Side-chain changes in an antibody against XoxI

The target was XoxI, a protein from Streptomyces, and the sequence used may represent one domain of it. Its binding site combined loops rich in proline and aromatic residues, neighbouring strands, and a helix bearing acidic side chains. The binder was an antibody Fv, with VH and VL domains.

Target sequence: MATTTASLDLPQDPDRVWQLIGGFGSLPDWLPYIPESELSEGGRVRRLTNQDGSVIIERLQAFDHDARSYSYAIEQAPFPVTGYLSTLRVHAVPGSPHASRVEWSGTFTPAGVGDAEAEDLFHGIYTDGLAALEKTMGA

Starting antibody: VH: QVQLQESGAGLVKPSETLSLTCGVAGGSLHFATWSWIRQPPGKGLEWIGEILGLRLKIYNPSLKSRVTISVDTSKSQFSLKLSSVTAADTAVYYCARNGNGTPDDKWFAYWGQGTLVTVSS VL: DIQMTQSPSILSASVGDRVTITCRASQSISNYLAWYQQKPGKAPTLVIYDASTLQSGVPSRFSGTESGTEFTLTISSLQPDDFATYYCQQYDDTPWTFGQGTKLEIK

In silico complex, binder last:
Amino acid sequence: MATTTASLDLPQDPDRVWQLIGGFGSLPDWLPYIPESELSEGGRVRRLTNQDGSVIIERLQAFDHDARSYSYAIEQAPFPVTGYLSTLRVHAVPGSPHASRVEWSGTFTPAGVGDAEAEDLFHGIYTDGLAALEKTMGA
Amino acid sequence: QVQLQESGAGLVKPSETLSLTCGVAGGSLHFATWSWIRQPPGKGLEWIGEILGLRLKIYNPSLKSRVTISVDTSKSQFSLKLSSVTAADTAVYYCARNGNGTPDDKWFAYWGQGTLVTVSS
Amino acid sequence: DIQMTQSPSILSASVGDRVTITCRASQSISNYLAWYQQKPGKAPTLVIYDASTLQSGVPSRFSGTESGTEFTLTISSLQPDDFATYYCQQYDDTPWTFGQGTKLEIK
Repeated sequence: MATTTASLDLPQDPDRVWQLIGGFGSLPDWLPYIPESELSEGGRVRRLTNQDGSVIIERLQAFDHDARSYSYAIEQAPFPVTGYLSTLRVHAVPGSPHASRVEWSGTFTPAGVGDAEAEDLFHGIYTDGLAALEKTMGA
Repeated sequence: QVQLQESGAGLVKPSETLSLTCGVAGGSLHFATWSWIRQPPGKGLEWIGEILGLRLKIYNPSLKSRVTISVDTSKSQFSLKLSSVTAADTAVYYCARNGNGTPDDKWFAYWGQGTLVTVSS
Repeated sequence: DIQMTQSPSILSASVGDRVTITCRASQSISNYLAWYQQKPGKAPTLVIYDASTLQSGVPSRFSGTESGTEFTLTISSLQPDDFATYYCQQYDDTPWTFGQGTKLEIK
């Protein structure tokens, strides 16, 4: 069992950030390299289609609007892991009502690669996504 | 549709570094596996290595000490460097994308047209 | 490394023939085997993956089967477009390896 977390501090209040990233189908709104997300099964499954036609399928595991978090698992992706569970969460910053901390984390079992390699892969995915979020919110 | 195009010098001197770039059109480098494969003239195919998710690199052990694969997302390119070349490295070099779906889909769905690199003094 | 041994190296056949090409793995590879067609001066193109699944757009005269570590590509009625070199490739364990090729020529 391996785990990794990335975080980003933003100068926007948590509700504004959550309004952008909290929808399970909203990745194209803030990740420009994911141009399509199609929901199915009542909004519990997202089919992410990349520009090259490749597909990632993810399933919502938990959604908590009040905590501004959701968790999801992989059904289909090229990544060398099993048991993948990821959480996206927007935290309030105590004493700073106009600031947020966004946390993107995952737990997984590496398959055919070592723990450090799998952790670096997903840490990179999360930091790249959070960098894209920062750019989208600052535009 | 994904389109792949190799570019780089077609003639490399022995002991120097072979350097190739694969331009990717109609796709994104982020969530796929990108490979280099070569074919010496009149011979079979040899997998050189791959990169997944911009960061996870796996190289053929026979070449591992001489190979570097890297990515430049701003240019939508991934690259091959092979150091200390000899005449045995003369080949057509292909870039390719592996199949999509699961990590077990390591067949090659999309290929560039290939570029010949000759190692000669 | 998993070795893939193809036979025959060269196969001569006529339009309309049924032809088979064989690939043997040096160890069990489950169904993690692909077949490629390559014409002179061109990149390989995928014909079959997962031992028996036809790639989209590939004619139904192509088929693949497996028995243990032996894999077979069959063309049921050879067409002019099918004269090419064929390669198998395993993807069970790294390095991904190819057979040495079978050249299918007009008789």

Numbering is sequential along each chain and follows no antibody scheme. Antibody residues carry their chain's name, and all others belong to the target. Nothing was measured in a laboratory: every structure and every effect came from computational prediction.

In the starting model, VH formed the interface and VL made no steady contact. VH F31 sat among target Y33, I34, I56 and F79, while VH L52, VH L56 and VH P103 gathered around the target loop from P78 to P80. Salt bridges joined VH R55 to target D128 and VH R97 to target D52. Each step was compared with the parent sequence, meaning the best design up to that point.

Step 1 combined VH L56W with VH P103L. The leucine, in CDR-H2, lay against target P80, V113, E117 and L121, and the proline, in CDR-H3, against P78, F79 and P80. The pair was predicted to weaken binding greatly and was discarded. The variant could not be placed reliably on the target. Tryptophan may have been too bulky, or CDR-H3 may have needed proline's rigidity, but the two effects could not be separated.

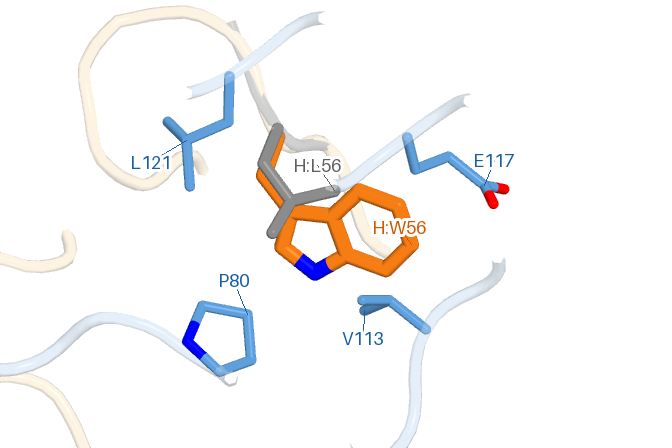
VH L56W laid onto the parent's pose beside target P80, V113, E117 and L121, with the old side chain gray, the new one orange and target residues blue. Dashes in these pictures mark polar contacts in a single prediction; the text counts only contacts that most of the models share.

Step 2 introduced VH S28R and VH N98M. The serine, in CDR-H1, grazed target Y33 and D52, and the asparagine, in CDR-H3, had no steady partner on the target. The result was a predicted gain, and both changes entered the parent sequence. Arginine brushed target P32, Y33, N50 and Q51, while methionine formed no lasting contact. Such light contacts explained little, and either arginine's longer reach or altered packing within the antibody could have contributed.

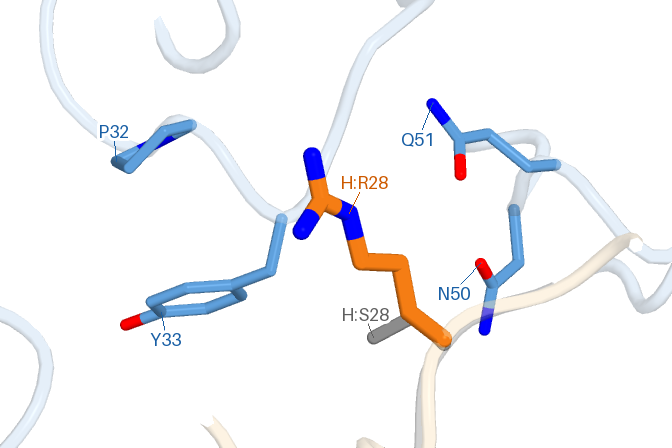
VH S28R with target P32, Y33, N50 and Q51.

Step 3 changed adjacent CDR-H3 residues through VH N100S and VH G101Q. In the parent, the asparagine rested on target P78, and the glycine only skimmed Q76 and A77. Together the changes were predicted to strengthen binding, and both were kept. Serine lightly touched target S54, V55 and P78. Glutamine formed a hydrogen bond to Q76, and its backbone regained a hydrogen bond to the A77 backbone seen in the starting model. An amide side chain suits a polar partner such as Q76, although the smaller serine may also have helped the loop settle.

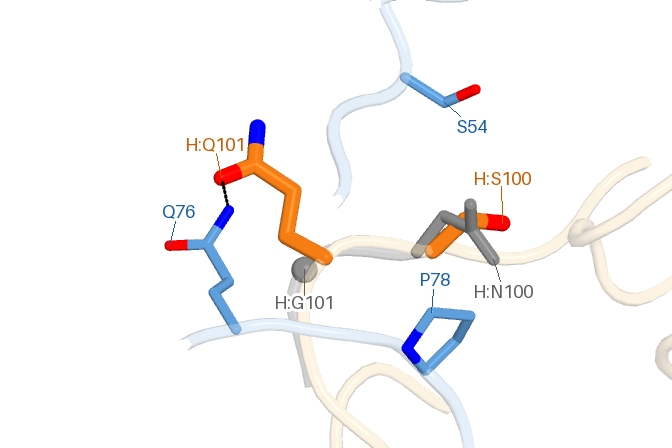
VH G101Q and VH N100S with target S54, Q76 and P78.

Step 4 brought in aromatic rings with VH R55Y and VH Q101F. The CDR-H2 arginine lay over target G124 and paired with D128, while the glutamine was hydrogen-bonded to Q76 and A77. A large predicted loss followed, so the parent stood. No dependable complex emerged. Tyrosine lacks the charge for a salt bridge and phenylalanine's side chain has no polar group, so either change could have removed a useful interaction.

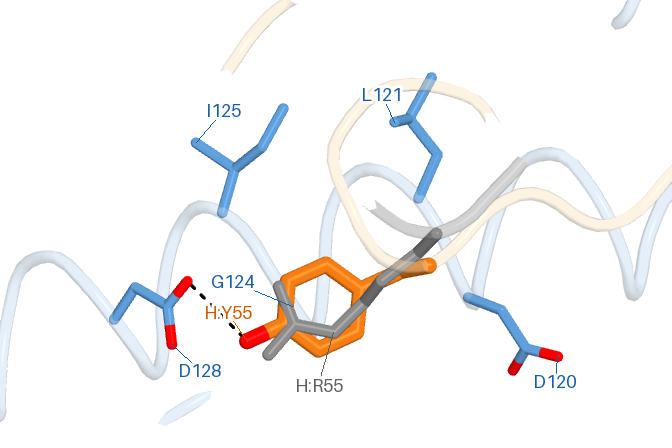
VH R55Y with target D120, L121, G124, I125 and D128.

Step 5 shortened side chains through VH F31S and VH R55G. The CDR-H1 phenylalanine nestled among target Y33, I34, I56 and F79, and the arginine met the helix at G124 and D128. Binding was predicted to weaken sharply, and neither change was retained. The bound arrangement was uncertain. Serine probably could not fill the hydrophobic space left by the ring, and glycine offered no charge to D128, but the share of each was unknown.

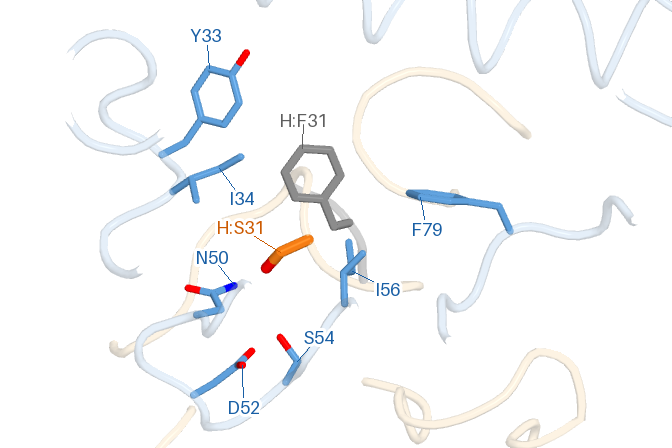
VH F31S laid onto the parent's pose among target Y33, I34, I56 and F79.

Step 6 joined VH G27H and VH H30M in CDR-H1 with VH Q101T. The glycine grazed target Q51 and D52, the histidine leaned on Y33, and the glutamine bonded to Q76 and A77. This set gave a large predicted loss and was dropped. With no trustworthy model of the complex, the cause stayed open. The loop may have needed glycine's flexibility, Y33 may have preferred a ring beside it, or threonine may have been too short to reach Q76.

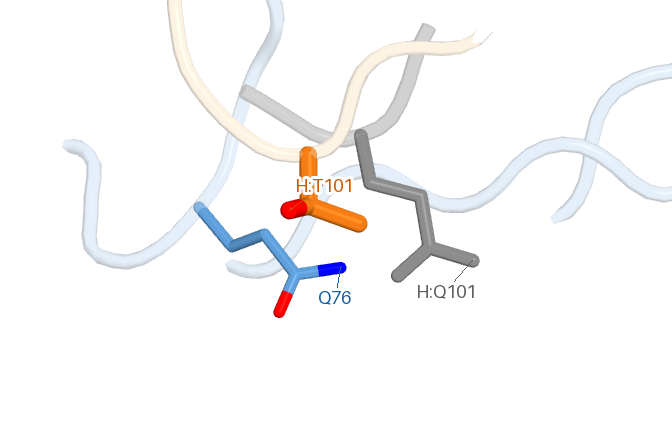
VH Q101T beside target Q76.

Step 7 exchanged aliphatic residues in CDR-H2, with VH L52I and VH L54V. The first leucine pressed against target P78 and F79, and the second just reached D128. The changes were predicted to weaken binding greatly, leaving the parent in place. Isoleucine kept contact with F79 but lost P78, valine still brushed D128, and the unchanged VH L56 lost its packing against target V113. Both new residues branch closer to the backbone than leucine does, which may have shifted the loop. Similar hydrophobicity does not guarantee a similar fit.

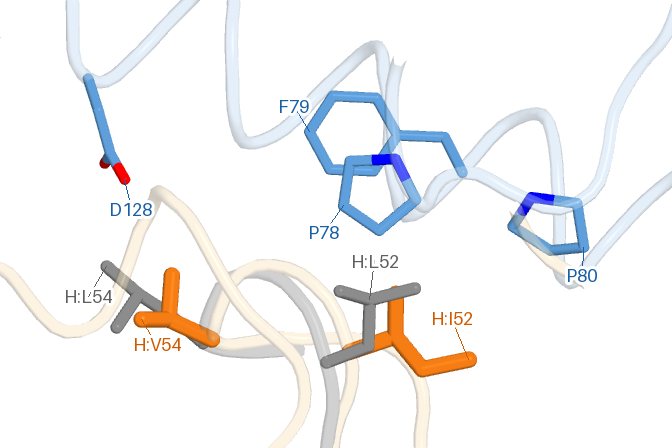
VH L52I and VH L54V with target P78, F79, P80 and D128.

Step 8 paired VH H30L with VH L52Y. The histidine contacted target Y33, and the leucine contacted P78 and F79. The predicted loss was large, and the pair was set aside. No clear binding position was found. Tyrosine may have crowded the proline-rich target loop, and leucine may have been a poor substitute for a flat ring next to Y33.

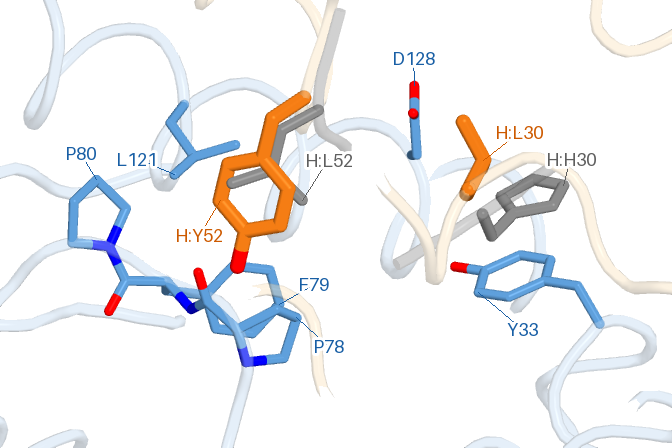
VH L52Y and VH H30L laid onto the parent's pose near target Y33, P78, F79 and P80.

Step 9 combined the reversion VH R28S with VH W34F in CDR-H1 and VH I58K in CDR-H2. By then the arginine was resting against target Y33 and N50, whereas neither the tryptophan nor the isoleucine steadily touched the target. The combination was predicted to strengthen binding and became the parent sequence. Serine grazed target Y33, N50 and D52, phenylalanine made no steady contact, and lysine just reached G112 and V113. Arginine therefore seemed dispensable in this setting. The contacts did not account for the gain, which might have reflected repacking beneath the loops or lysine's attraction to an acidic target.

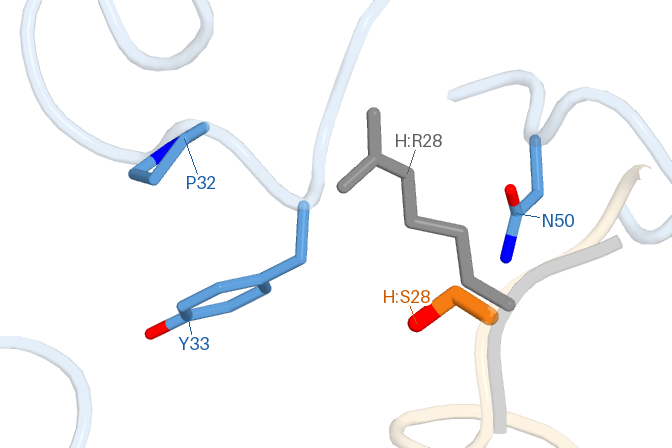
VH R28S with target P32, Y33 and N50.

Step 10 comprised VH R55N, VH L56K and VH S100L. The arginine engaged target G124 and D128, the leucine covered P80, V113 and E117, and the serine skimmed S54, V55 and P78. These changes brought a large predicted loss and were not carried forward. The complex could not be modelled with confidence. Lysine might in principle have paired with E117, but any such benefit was apparently outweighed, perhaps by loss of the D128 salt bridge or by a charge beside nonpolar P80 and V113.

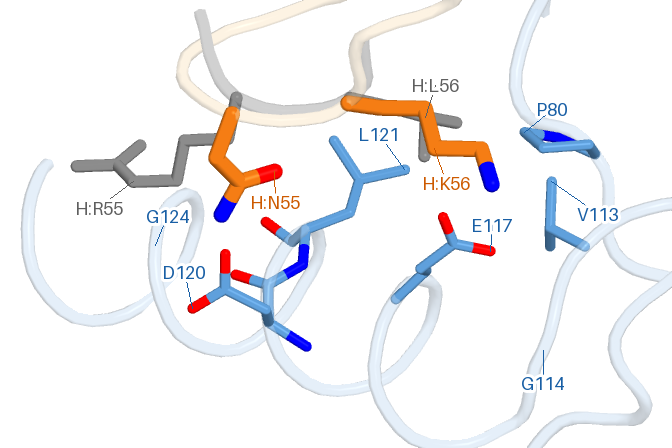
VH L56K and VH R55N laid onto the parent's pose near target P80, V113, E117 and G124.

Step 11 made VH H30Y, VH F31N and the reversion VH K58I. The histidine lay on target Y33, the phenylalanine among Y33, I34, I56 and F79, and the lysine at the edge of G112 and V113. Predicted binding weakened greatly, and the parent was retained. No reliable arrangement was obtained. As in step 5, a small polar residue had replaced the ring in a hydrophobic cluster, making VH F31N a plausible cause, though not an isolated one.

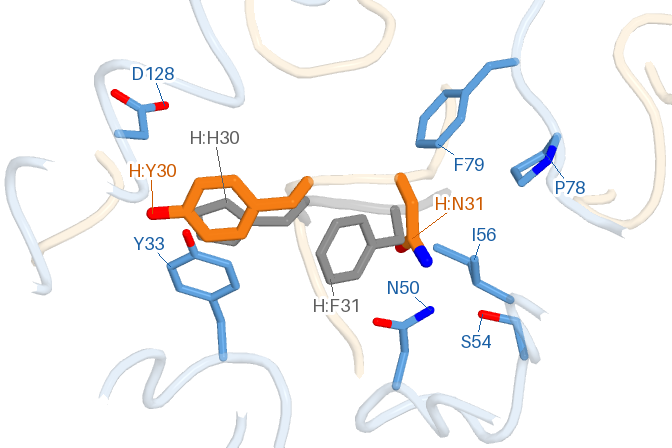
VH F31N and VH H30Y with target Y33, I56, F79 and D128.

Step 12 enlarged small residues through VH G27R and VH S100Y. The glycine lightly touched target N50, Q51 and D52, as the serine did S54, V55 and P78. The outcome was a large predicted loss, and both changes were discarded. Arginine brushed only Q51, tyrosine settled against S54, and VH P103 lost its packing with target P80. The added bulk may have displaced CDR-H3, creating a new contact at the expense of an established one.

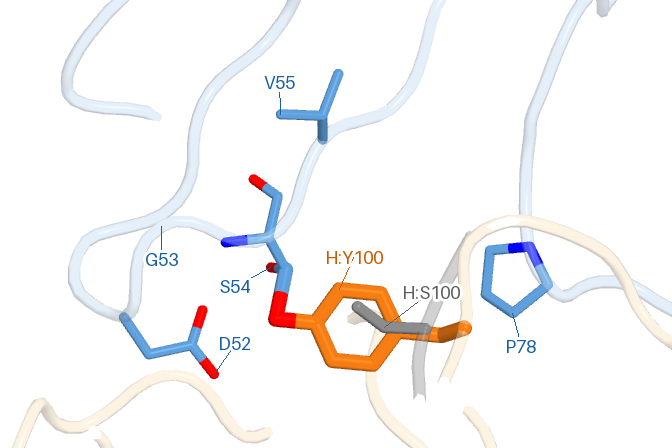
VH S100Y with target D52, G53, S54, V55 and P78.

Step 13 introduced VH S28T, VH L56N and VH S100V. The first serine grazed target Y33, N50 and D52, the leucine lay across P80, V113 and E117, and the second serine bordered S54, V55 and P78. The set was predicted to weaken binding severely and was not kept. Its contacts could not be assigned reliably. Asparagine is close to leucine in size but polar, so lost hydrophobic packing was one likely reason, although the branched replacements for serine could also have interfered.

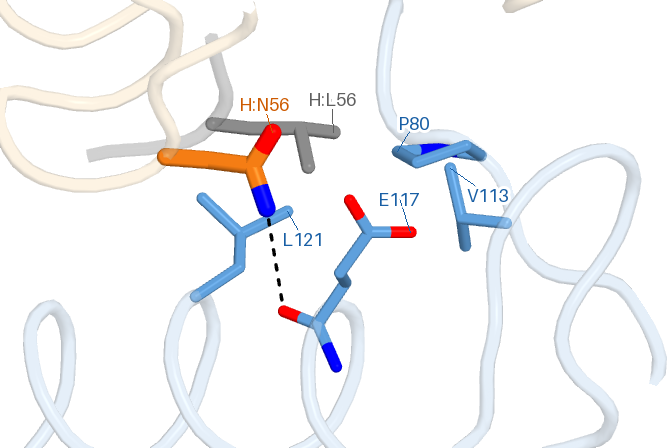
VH L56N with target P80, V113, E117 and L121.

Step 14 combined VH H30Y with VH Q101M. The histidine touched target Y33, and the glutamine, in this parent, rested against Q76 while bonding through its backbone to A77. There was a predicted loss, though not a large one, and the parent stood. Tyrosine kept Y33 and also reached target D128, while methionine preserved both the Q76 packing and the backbone bond. The contacts thus did not explain the loss. Because a defined complex survived VH H30Y here, the other changes in step 11 probably contributed to that larger loss.

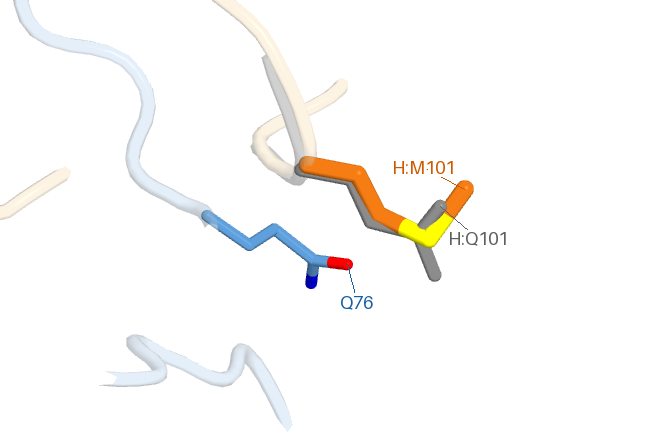
VH Q101M beside target Q76.

Step 15 made VH R55D, VH P103L and, in CDR-H3, VH Y110F. The arginine met target G124 and D128, the proline fitted against P78, F79 and P80, and the tyrosine grazed D52. A large predicted loss left the parent sequence unchanged. The variant had no convincing placement on the target. Aspartate would be expected to repel D128, and the proline replacement had also featured in the loss at step 1, so either could have been responsible.

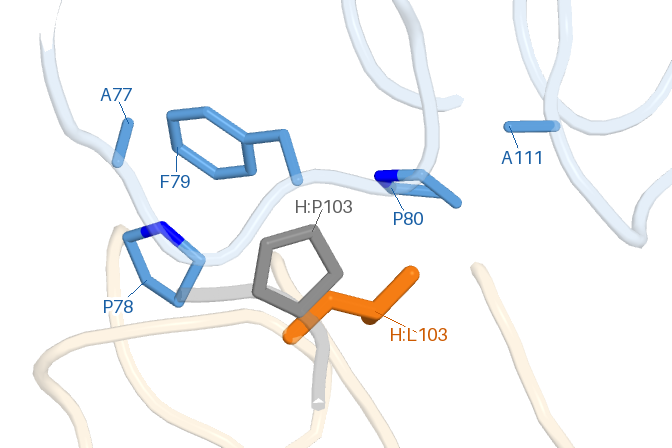
VH P103L with target A77, P78, F79, P80 and A111.

The best design was the one produced in step 9, which showed a large predicted gain over the start and a confidently modelled interface. It carried VH W34F, VH I58K, VH N98M, VH N100S and VH G101Q, with VH S28 restored and VL unchanged.

Final antibody: VH: QVQLQESGAGLVKPSETLSLTCGVAGGSLHFATFSWIRQPPGKGLEWIGEILGLRLKKYNPSLKSRVTISVDTSKSQFSLKLSSVTAADTAVYYCARMGSQTPDDKWFAYWGQGTLVTVSS VL: DIQMTQSPSILSASVGDRVTITCRASQSISNYLAWYQQKPGKAPTLVIYDASTLQSGVPSRFSGTESGTEFTLTISSLQPDDFATYYCQQYDDTPWTFGQGTKLEIK

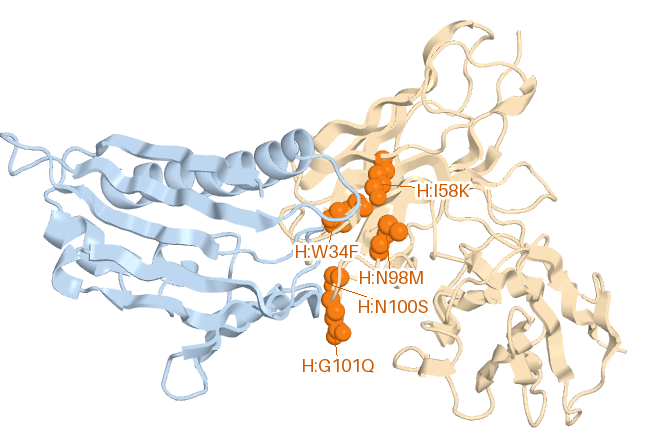
The whole final complex, with the target pale blue, the antibody pale orange and the side chains that differ from the start as orange spheres.

Because changes always came in groups, the preference at any single position remained an inference. The predictions favored a hydrophobic centre, with phenylalanine at VH 31 against target Y33, I34, I56 and F79, leucines at VH 52 and VH 56, and proline at VH 103 around the target loop from P78 to P80. Beside it they favored histidine at VH 30 on target Y33, a positive arginine at VH 55 opposite D128, and glutamine at VH 101 alongside Q76, its backbone bonded to A77. Target D52 was held by the VH R97 salt bridge, the VH G26 backbone and VH V2, none of which was varied.

The predictions also favored keeping VH 27 and VH 100 small. They disfavored combinations that put polar residues into the hydrophobic centre, altered its bulk or branching, or removed the positive charge facing target D128. Every predicted gain left that centre and the salt-bridging arginines intact and adjusted the residues around them.